Scientist: The target is a bacterial response regulatory domain-containing protein, with this sequence: MNNKSVLICEDDEGIIDIAQIVLSDKGYSVICLVNSYNIYSVIEAKKPDLLILDLWISGTSGEEITRTLKADSTKKHIPVIIMSAHKNGPAIAREAGAEGFLRKPFDINELEEIVEQFL

The starting binder is a nanobody, numbered sequentially along its chain: QVQLQESGGGLVQAGGSLRLSCAASGTTVSIRNMGWYRQAPGKEREFVATINRGGSLYYADSVKGRFTISRDNAKNTVYLQMNSLKPEDTAVYYCAVEDEENFSKLYWGQGTQVTVSS

Co-folded model of the target and the binder:
């Protein structure tokens, strides 16, 4: 059993379902949010080892969440992967301080590879 | 059984201040993760501020430095002090509390209207 956990914040149920299956098969614990309204309280309570954030989701944007976490000395160590279909997504992710970017749509191998890069 | 009642909204001039209150029943605010959110006409509800059970505070970039979230445990009430108000702060403001067991579930109040005029 892997002791690492991944928090994914994504409103597409299909993406959530696939990510849960794929990452659980690799032995990761998966925490899922379909919006970001209470994401800060969940991060404090669950202390995930990796965040995968959709760029645009109800609540606070993945960009803003990333900037907030990277400005917090107690949380900036947590790797952040931004997910988006937007052509400017990689630049937005880099400027926000995210460690990785996953372009939508992606296949299972792309998800596995980027997660393992940071865990 | 959890109920939240927002109050304190109204019409205010730009640059002015308002204090919103969220009176809770069926729960104890000192041990819960609670927050303020807002929804302008035609837009999705967005995060404004949160106060976590351990006292940690988070604010949306758009309100940082102008808004302050706090709680009064004796009154079982959470507040949002809104200073230096701008027309873009116009929205229905909602209080919410995180479910005790399912962190993905929030209980919402009915909302209070804030209108900031030039």
């Amino acid at each position: 059993m892997n002791n690492k956990s991944v928090l994914i914040c994504e409103d597409d149920e299909g993406i959530i379902d696939i990510a849960q299956i794929v990452l659980s098969d690799k032995g990761y614990s998966v925490i899922c949010l379909v919006n970001s309204y209470n994401i800060y309280s969940v991060i404090e309570a669950k202390k995930p080892d990796l965040l995968i954030l959709d760029l645009w989701i109800s609540g606070t944007s993945g960009e803003e969440i990333t900037r907030t976490l990277k400005a917090d000395s107690t949380k900036k160590h947590i790797p952040v992967i931004i997910m988006s279909a937007h052509k400017n997504g990689p630049a937005i992710a880099r400027e926000a301080g995210a460690e990785g970017f996953l372009r939508k749509p992606f296949d299972i191998n792309e998800l596995e590879e980027i997660v393992e890069q940071f865990l | 059984q959890v109920q939240l009642q927002e109050s304190g909204g109204g019409l205010v001039q730009a640059g002015g201040s308002l204090r919103l209150s969220c009176a809770a029943s069926g729960t104890t605010v000192s041990i819960r993760n609670m927050g303020w959110y807002r929804q302008a006409p035609g837009k999705e509800r967005e995060f404004v501020a949160t106060i976590n059970r351990g006292g940690s505070l988070y604010y949306a970039d758009s309100v940082k430095g102008r808004f302050t979230i706090s709680r009064d445990n004796a009154k079982n009430t959470v507040y949002l002090q809104m200073n230096s108000l701008k027309p873009e702060d116009t929205a229905v403001y909602y209080c919410a509390v995180e479910d005790e067991e399912n962190f993905s579930k929030l209980y919402w109040g009915q909302g209070t209207q804030v209108t900031v005029s030039s």

All structures here are computed, and so is every verdict on whether a change helps, hurts or preserves binding.

The first candidate combines E98G and S104R in the binder's CDR3. How does it fare?

Colleague: It is a far poorer predicted binder, with no reliable placement on the target. In the starting design, E98 hydrogen-bonds to target S41, while S104 only grazes target C32 and L33. Glycine removes the bonding side chain and arginine adds bulk and charge, so either could be responsible.

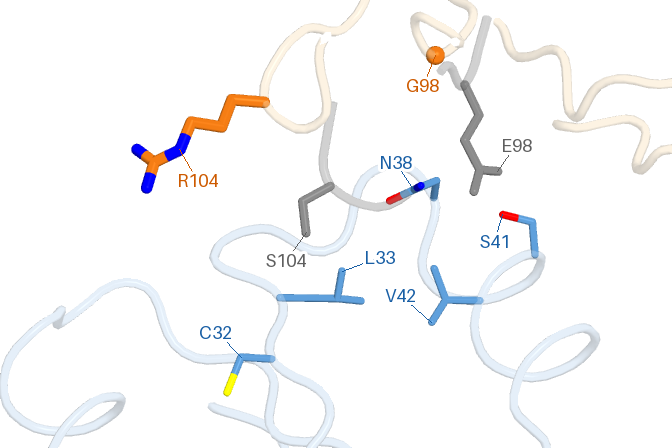
E98G and S104R are overlaid on the earlier pose near target L33, N38 and S41, with old side chains gray, new ones orange and target residues blue. In every panel, a dashed line is a polar contact in that particular model; the discussion ignores those that don't recur across predictions.

Scientist: What about F103Y, also in CDR3?

Colleague: That ranks higher and becomes the running best. Tyrosine, like phenylalanine, rests against target I31, L33, V42 and K46, and its backbone hydrogen-bonds to target N38. The ring suits this largely nonpolar patch, but the added hydroxyl gains no evident partner, so the contacts leave the improvement unexplained.

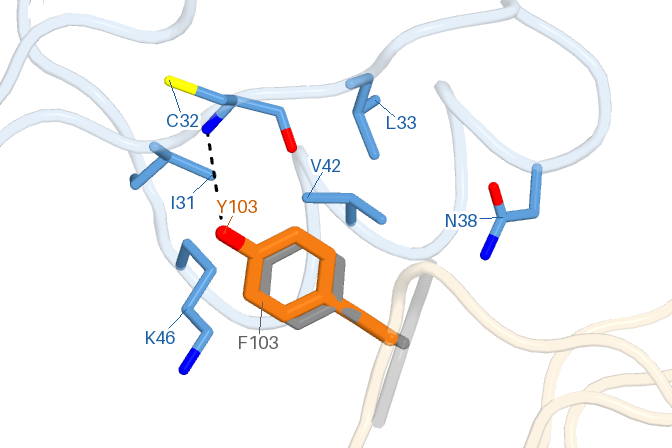
F103Y is shown with target I31, L33, N38, V42 and K46.

Scientist: And N33T in CDR1 together with L106V in CDR3?

Colleague: The pair is predicted to weaken binding greatly. Binder N33 lies against target S41, and L106 against target Y37 and N38, but the variant has no dependable pose. Both new side chains branch next to the backbone, which might fit poorly, though their effects can't be separated.

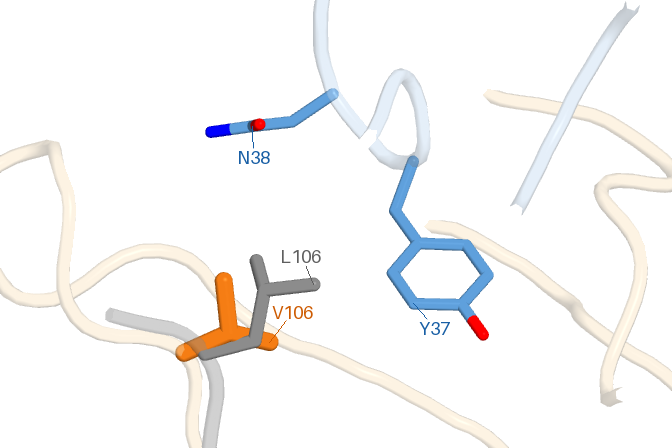
L106V is overlaid on the earlier pose beside target Y37 and N38.

Scientist: How does N52Y do in CDR2?

Colleague: It ranks far lower. The binder's asparagine touches S41 and hydrogen-bonds to E44, both on a target helix. With tyrosine, the complex can't be modelled with confidence, perhaps because a large, rigid ring has no room against that helix.

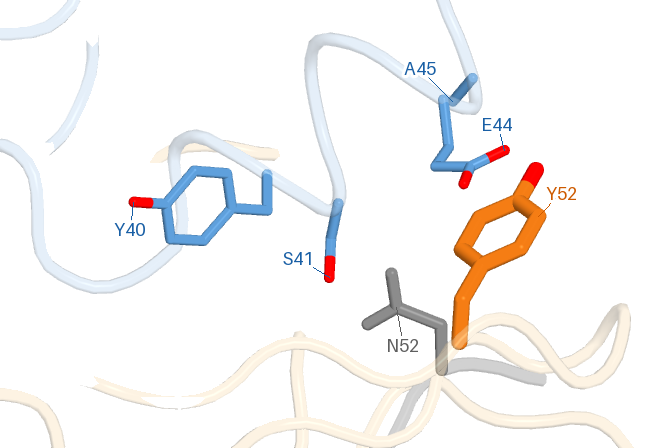
N52Y is shown with target Y40, S41, E44 and A45.

Scientist: Suppose L57T in CDR2 comes with Y103F.

Colleague: Predicted binding falls sharply, and no convincing pose remains. Binder Y103 covers the patch around target L33 and V42, whereas L57 has no consistent target contact. Since Y103F merely restores the starting residue, suspicion falls on L57T. It might alter the loop's shape, but the contacts offer no explanation.

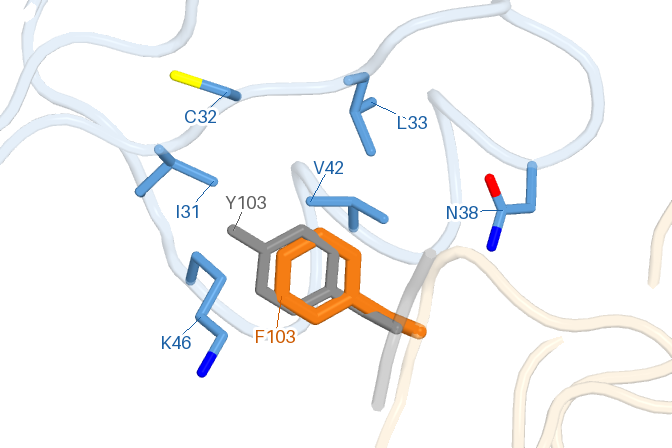
Y103F is shown with target I31, L33, N38, V42 and K46.

Scientist: What does E98D do in CDR3?

Colleague: It is predicted to be very harmful. Binder E98 hydrogen-bonds to target S41, and with aspartate the binding arrangement becomes uncertain. The charge is the same but the side chain is one carbon shorter, which suggests that reach matters here.

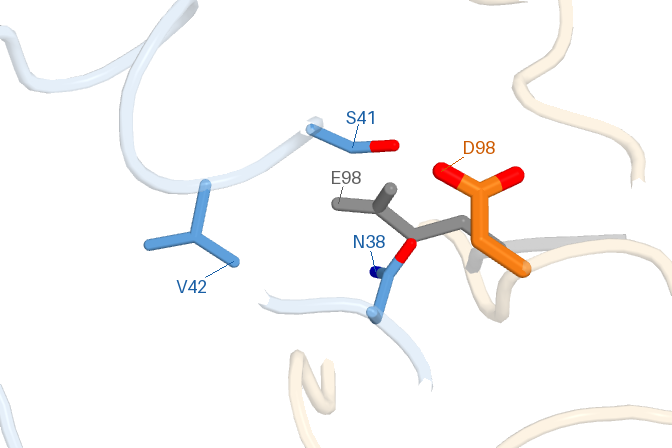
E98D is shown with target N38, S41 and V42.

Scientist: And Y58F in CDR2?

Colleague: That makes a much poorer predicted binder, lacking a trustworthy pose. Binder Y58 lies against target Y40 and T68 and hydrogen-bonds to target E44 and K75. Phenylalanine keeps the ring and drops only the hydroxyl, so that polar group appears important among these charged neighbors.

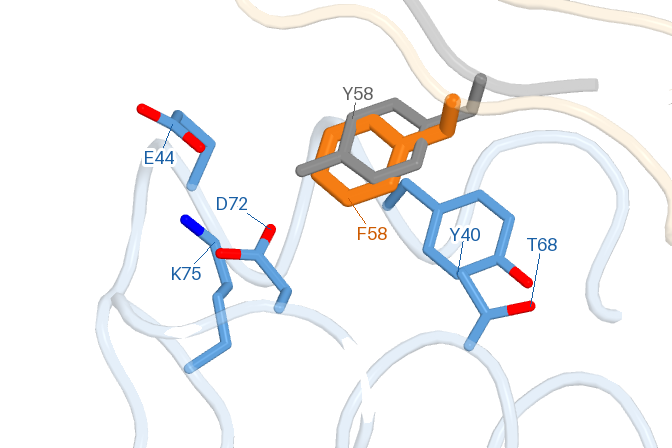
Y58F is shown with target Y40, E44, T68, D72 and K75.

Scientist: How about N33Q in CDR1?

Colleague: The substitution is predicted to diminish binding severely, leaving the nanobody without a clear placement. Binder N33 sits against target S41. Glutamine offers the same amide on a longer arm, so I suspect there is little spare room.

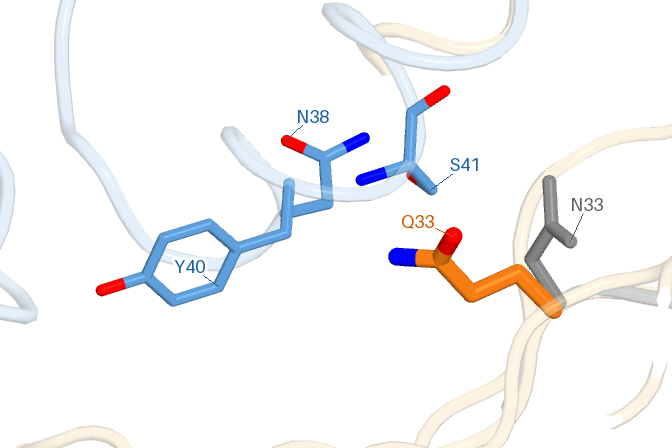
N33Q is overlaid on the earlier pose near target N38, Y40 and S41.

Scientist: What happens with S104R alone?

Colleague: It ranks far below the running best, with no reliable pose. The binder's serine only brushes target C32 and L33, yet a long, charged replacement may crowd that surface or disturb CDR3. This substitution could therefore account for the first candidate's result, leaving the effect of E98G unknown.

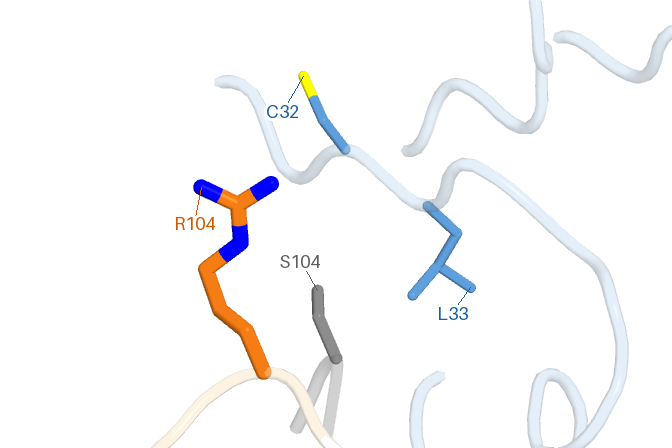
S104R is overlaid on the earlier pose beside target C32 and L33.

Scientist: What if N33S is paired with Y103F?

Colleague: This candidate is a better predicted binder, and both substitutions go into the running best. Binder S33 lightly touches target N38 and S41, where asparagine pressed against S41. Binder F103 keeps the backbone bond to target N38 and now lies on V42 and A45, giving up I31, L33 and K46.

With phenylalanine restored, the only difference from the start is N33S, so serine earns the credit in that comparison. Its small size may let the loops settle more comfortably against the helix.

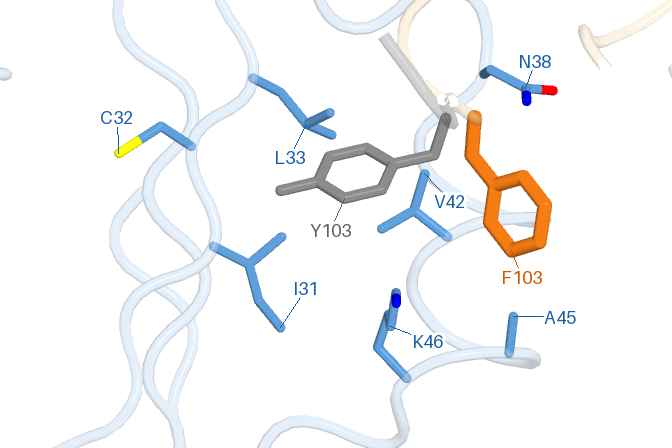
Y103F is shown with target L33, N38, V42, A45 and K46.

Scientist: How does L106F fare in CDR3?

Colleague: It is predicted to weaken binding substantially. The binder's leucine fits against target Y37 and N38, while the phenylalanine variant finds no convincing pose. Both residues are hydrophobic, so the ring's size or flat shape may be the problem.

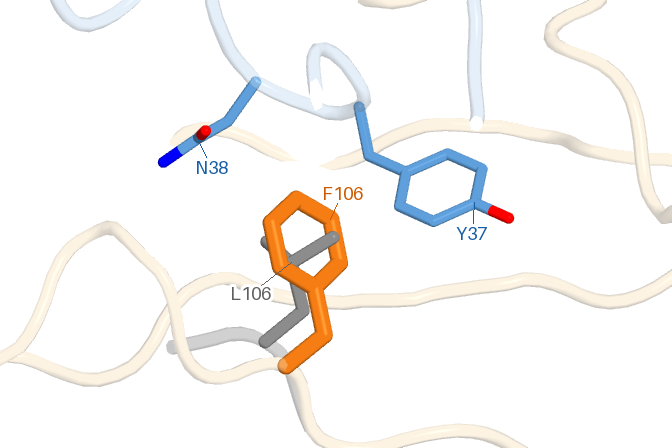
L106F is shown with target Y37 and N38.

Scientist: And N52M in CDR2?

Colleague: It ranks about the same, so the running best keeps asparagine. Methionine still touches target S41 and E44 and adds Y40, and binder S33 gains a hydrogen bond to target S41. However, binder positions 52, 56 and 58 lose their hydrogen bonds to target E44, and F103 leaves target V42. The gains and losses may roughly cancel.

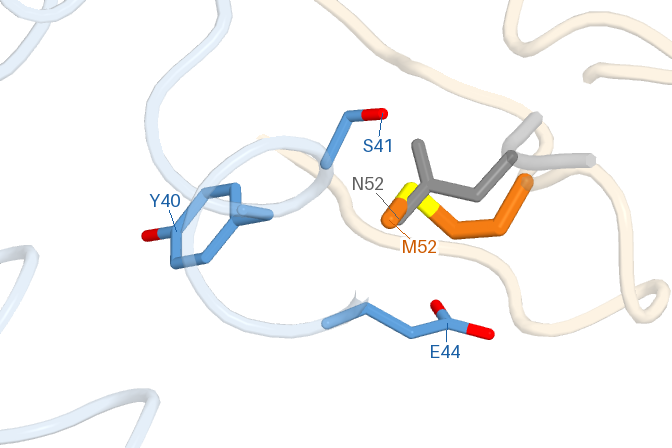
N52M is shown with target Y40, S41 and E44.

Scientist: What about S56A in CDR2 with L106I in CDR3?

Colleague: Together they are predicted to be strongly harmful, and the pose becomes uncertain. Alanine can't make binder S56's hydrogen bond to target E44, and isoleucine reshapes the side chain lying on target Y37 and N38. N52M loses that same bond at little net cost, which hints at L106I, but neither substitution is isolated.

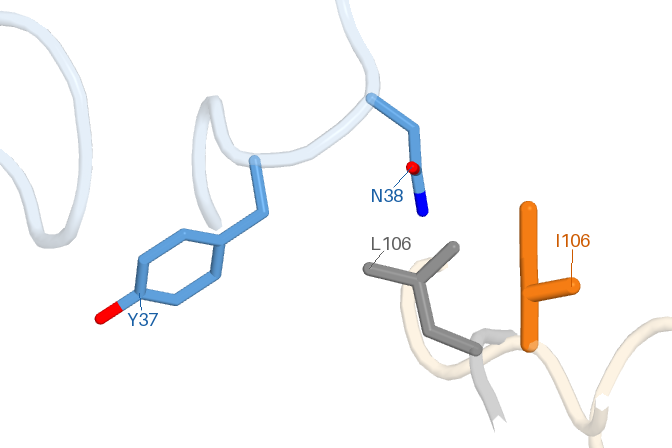
L106I is shown with target Y37 and N38.

Scientist: Take Y58L in CDR2 with E98H in CDR3.

Colleague: That ranks much lower and yields no dependable complex. Leucine removes the binder's ring from target Y40 and T68, along with the hydroxyl that bonds to target E44 and K75. Histidine replaces a glutamate that now hydrogen-bonds to target N38 and S41. Both positions have proved sensitive to gentler changes, so either could explain it.

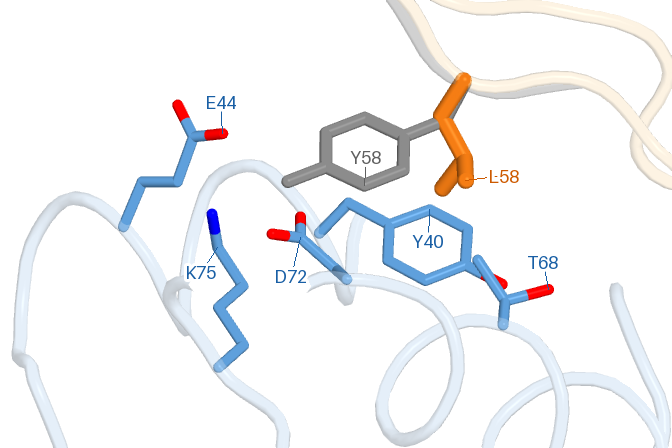
Y58L is overlaid on the earlier pose near target Y40, E44, T68, D72 and K75.

Scientist: What does L106D do?

Colleague: It is predicted to be about neutral, and it isn't carried forward. The nanobody adopts a different pose, in which the aspartate forms a salt bridge with target R94 in place of leucine's contacts with target Y37 and N38. Because the binding arrangement changes, this is no evidence that the original site accepts a charge.

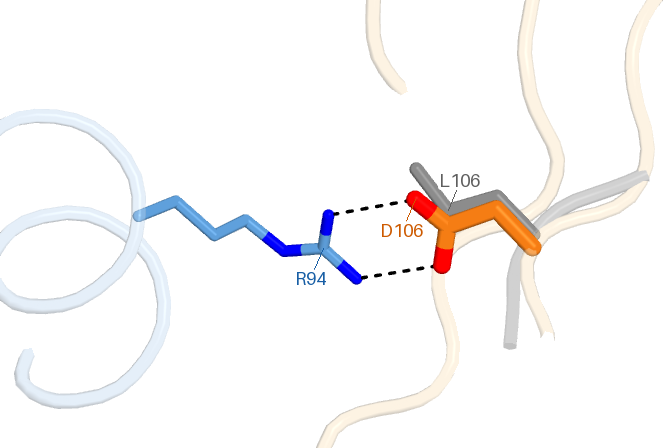
L106D is shown with target R94, with the old binder overlaid on the new pose.

Scientist: And S33R in CDR1 with F103H in CDR3?

Colleague: The combination is a far poorer predicted binder, with no clear placement. Arginine adds considerable bulk where binder S33 just touches target N38 and S41. Histidine puts a more polar ring where F103 lies on target V42 and A45. Crowding and weaker nonpolar contact are both plausible, and this pair can't distinguish them.

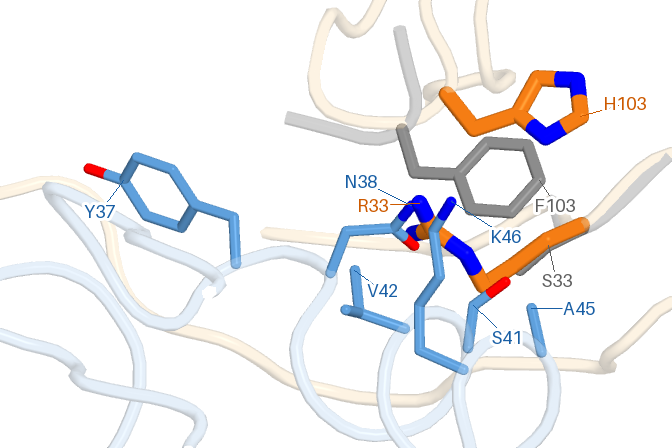
S33R and F103H are overlaid on the earlier pose near target N38, S41, V42 and A45.

Scientist: How does N52L do in CDR2?

Colleague: It is predicted to boost binding and joins the running best. Leucine rests on target Y40, S41 and E44, and binder S33 gains a hydrogen bond to target S41. The bonds from binder positions 52, 56 and 58 to target E44 disappear, as does F103's contact with target V42.

Methionine makes the same trade without a gain, so the contacts alone don't explain the difference. Leucine is more compact and less flexible, and may fit the helix more snugly.

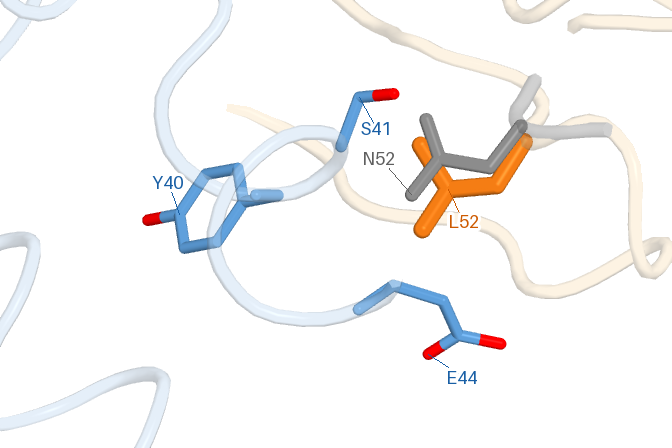
N52L is shown with target Y40, S41 and E44.

Scientist: What about F103M in CDR3?

Colleague: Predicted binding is essentially unchanged, so phenylalanine stays. Methionine preserves the backbone bond to target N38 and the contact with A45, and also touches target S41 and V42. An aromatic ring seems unnecessary here, and extra contacts need not bring an advantage.

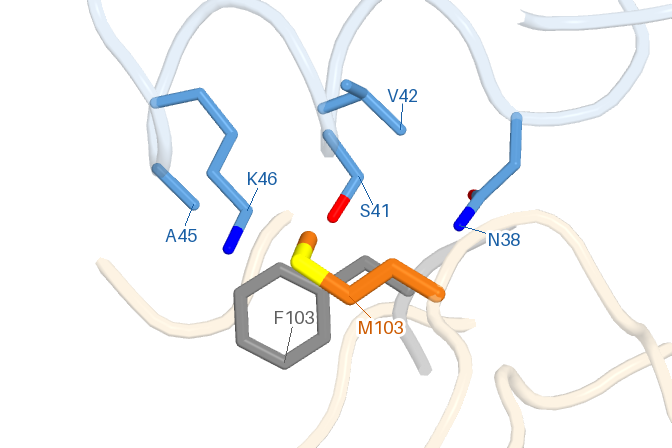
F103M is shown with target N38, S41, V42 and A45.

Scientist: And Y59A in CDR2?

Colleague: It is predicted to be harmless, though with no gain it isn't kept. Tyrosine and alanine both only skim target E64, which suggests that this binder ring contributes little to the interface.

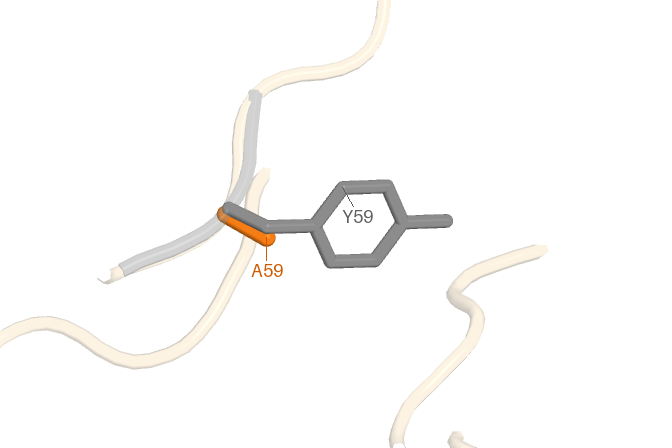
Y59A is shown with no target residue near enough to draw.

Scientist: Which design comes out best overall?

Colleague: The one carrying N33S and N52L. It is a far better predicted binder than the start, and its interface is modelled with confidence. Its sequence is: QVQLQESGGGLVQAGGSLRLSCAASGTTVSIRSMGWYRQAPGKEREFVATILRGGSLYYADSVKGRFTISRDNAKNTVYLQMNSLKPEDTAVYYCAVEDEENFSKLYWGQGTQVTVSS

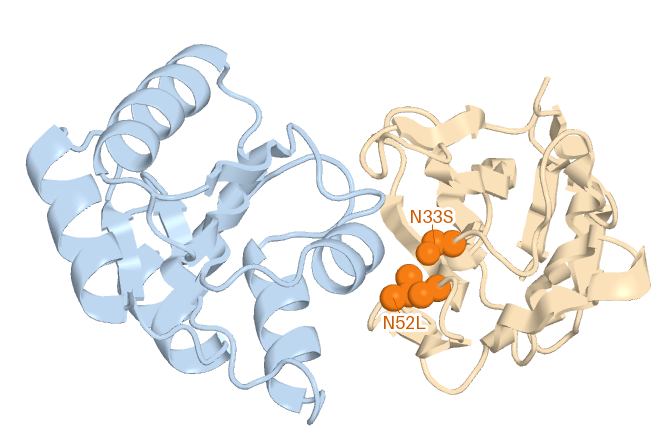
The final complex has the target in pale blue, the binder in pale orange and the side chains that differ from the start as orange spheres.

Scientist: So what does this target want from a binder?

Colleague: The predictions favor a close fit around target Y37, N38, Y40, S41 and E44. On the binder, that means a small serine at 33 bonding to target S41, and a leucine at 52 lying against the helix. Glutamate at 98 reaches target N38 and S41. Tyrosine at 58 seems to need its hydroxyl, which in the final design bonds to target D72 while the ring rests on Y40 and T68. Leucine at 106 suits target Y37 and N38. Position 103 bonds to target N38 through its backbone and accepts phenylalanine, tyrosine or methionine, depending on the design.

The framework also takes part, although no candidate tests it. Binder Y37, R45 and W108 gather around target Y37, and binder F47 meets target Y40 and G59. Binder E44 hydrogen-bonds to target S58, and binder D61 forms a salt bridge with target R67, despite lying near the like-charged target E64.

The predictions argue against longer side chains at binder position 33, a large ring at 52 or 106, a shorter acid at 98, removing the hydroxyl at 58, and arginine at 104. Even chemically conservative substitutions deserve caution at this interface.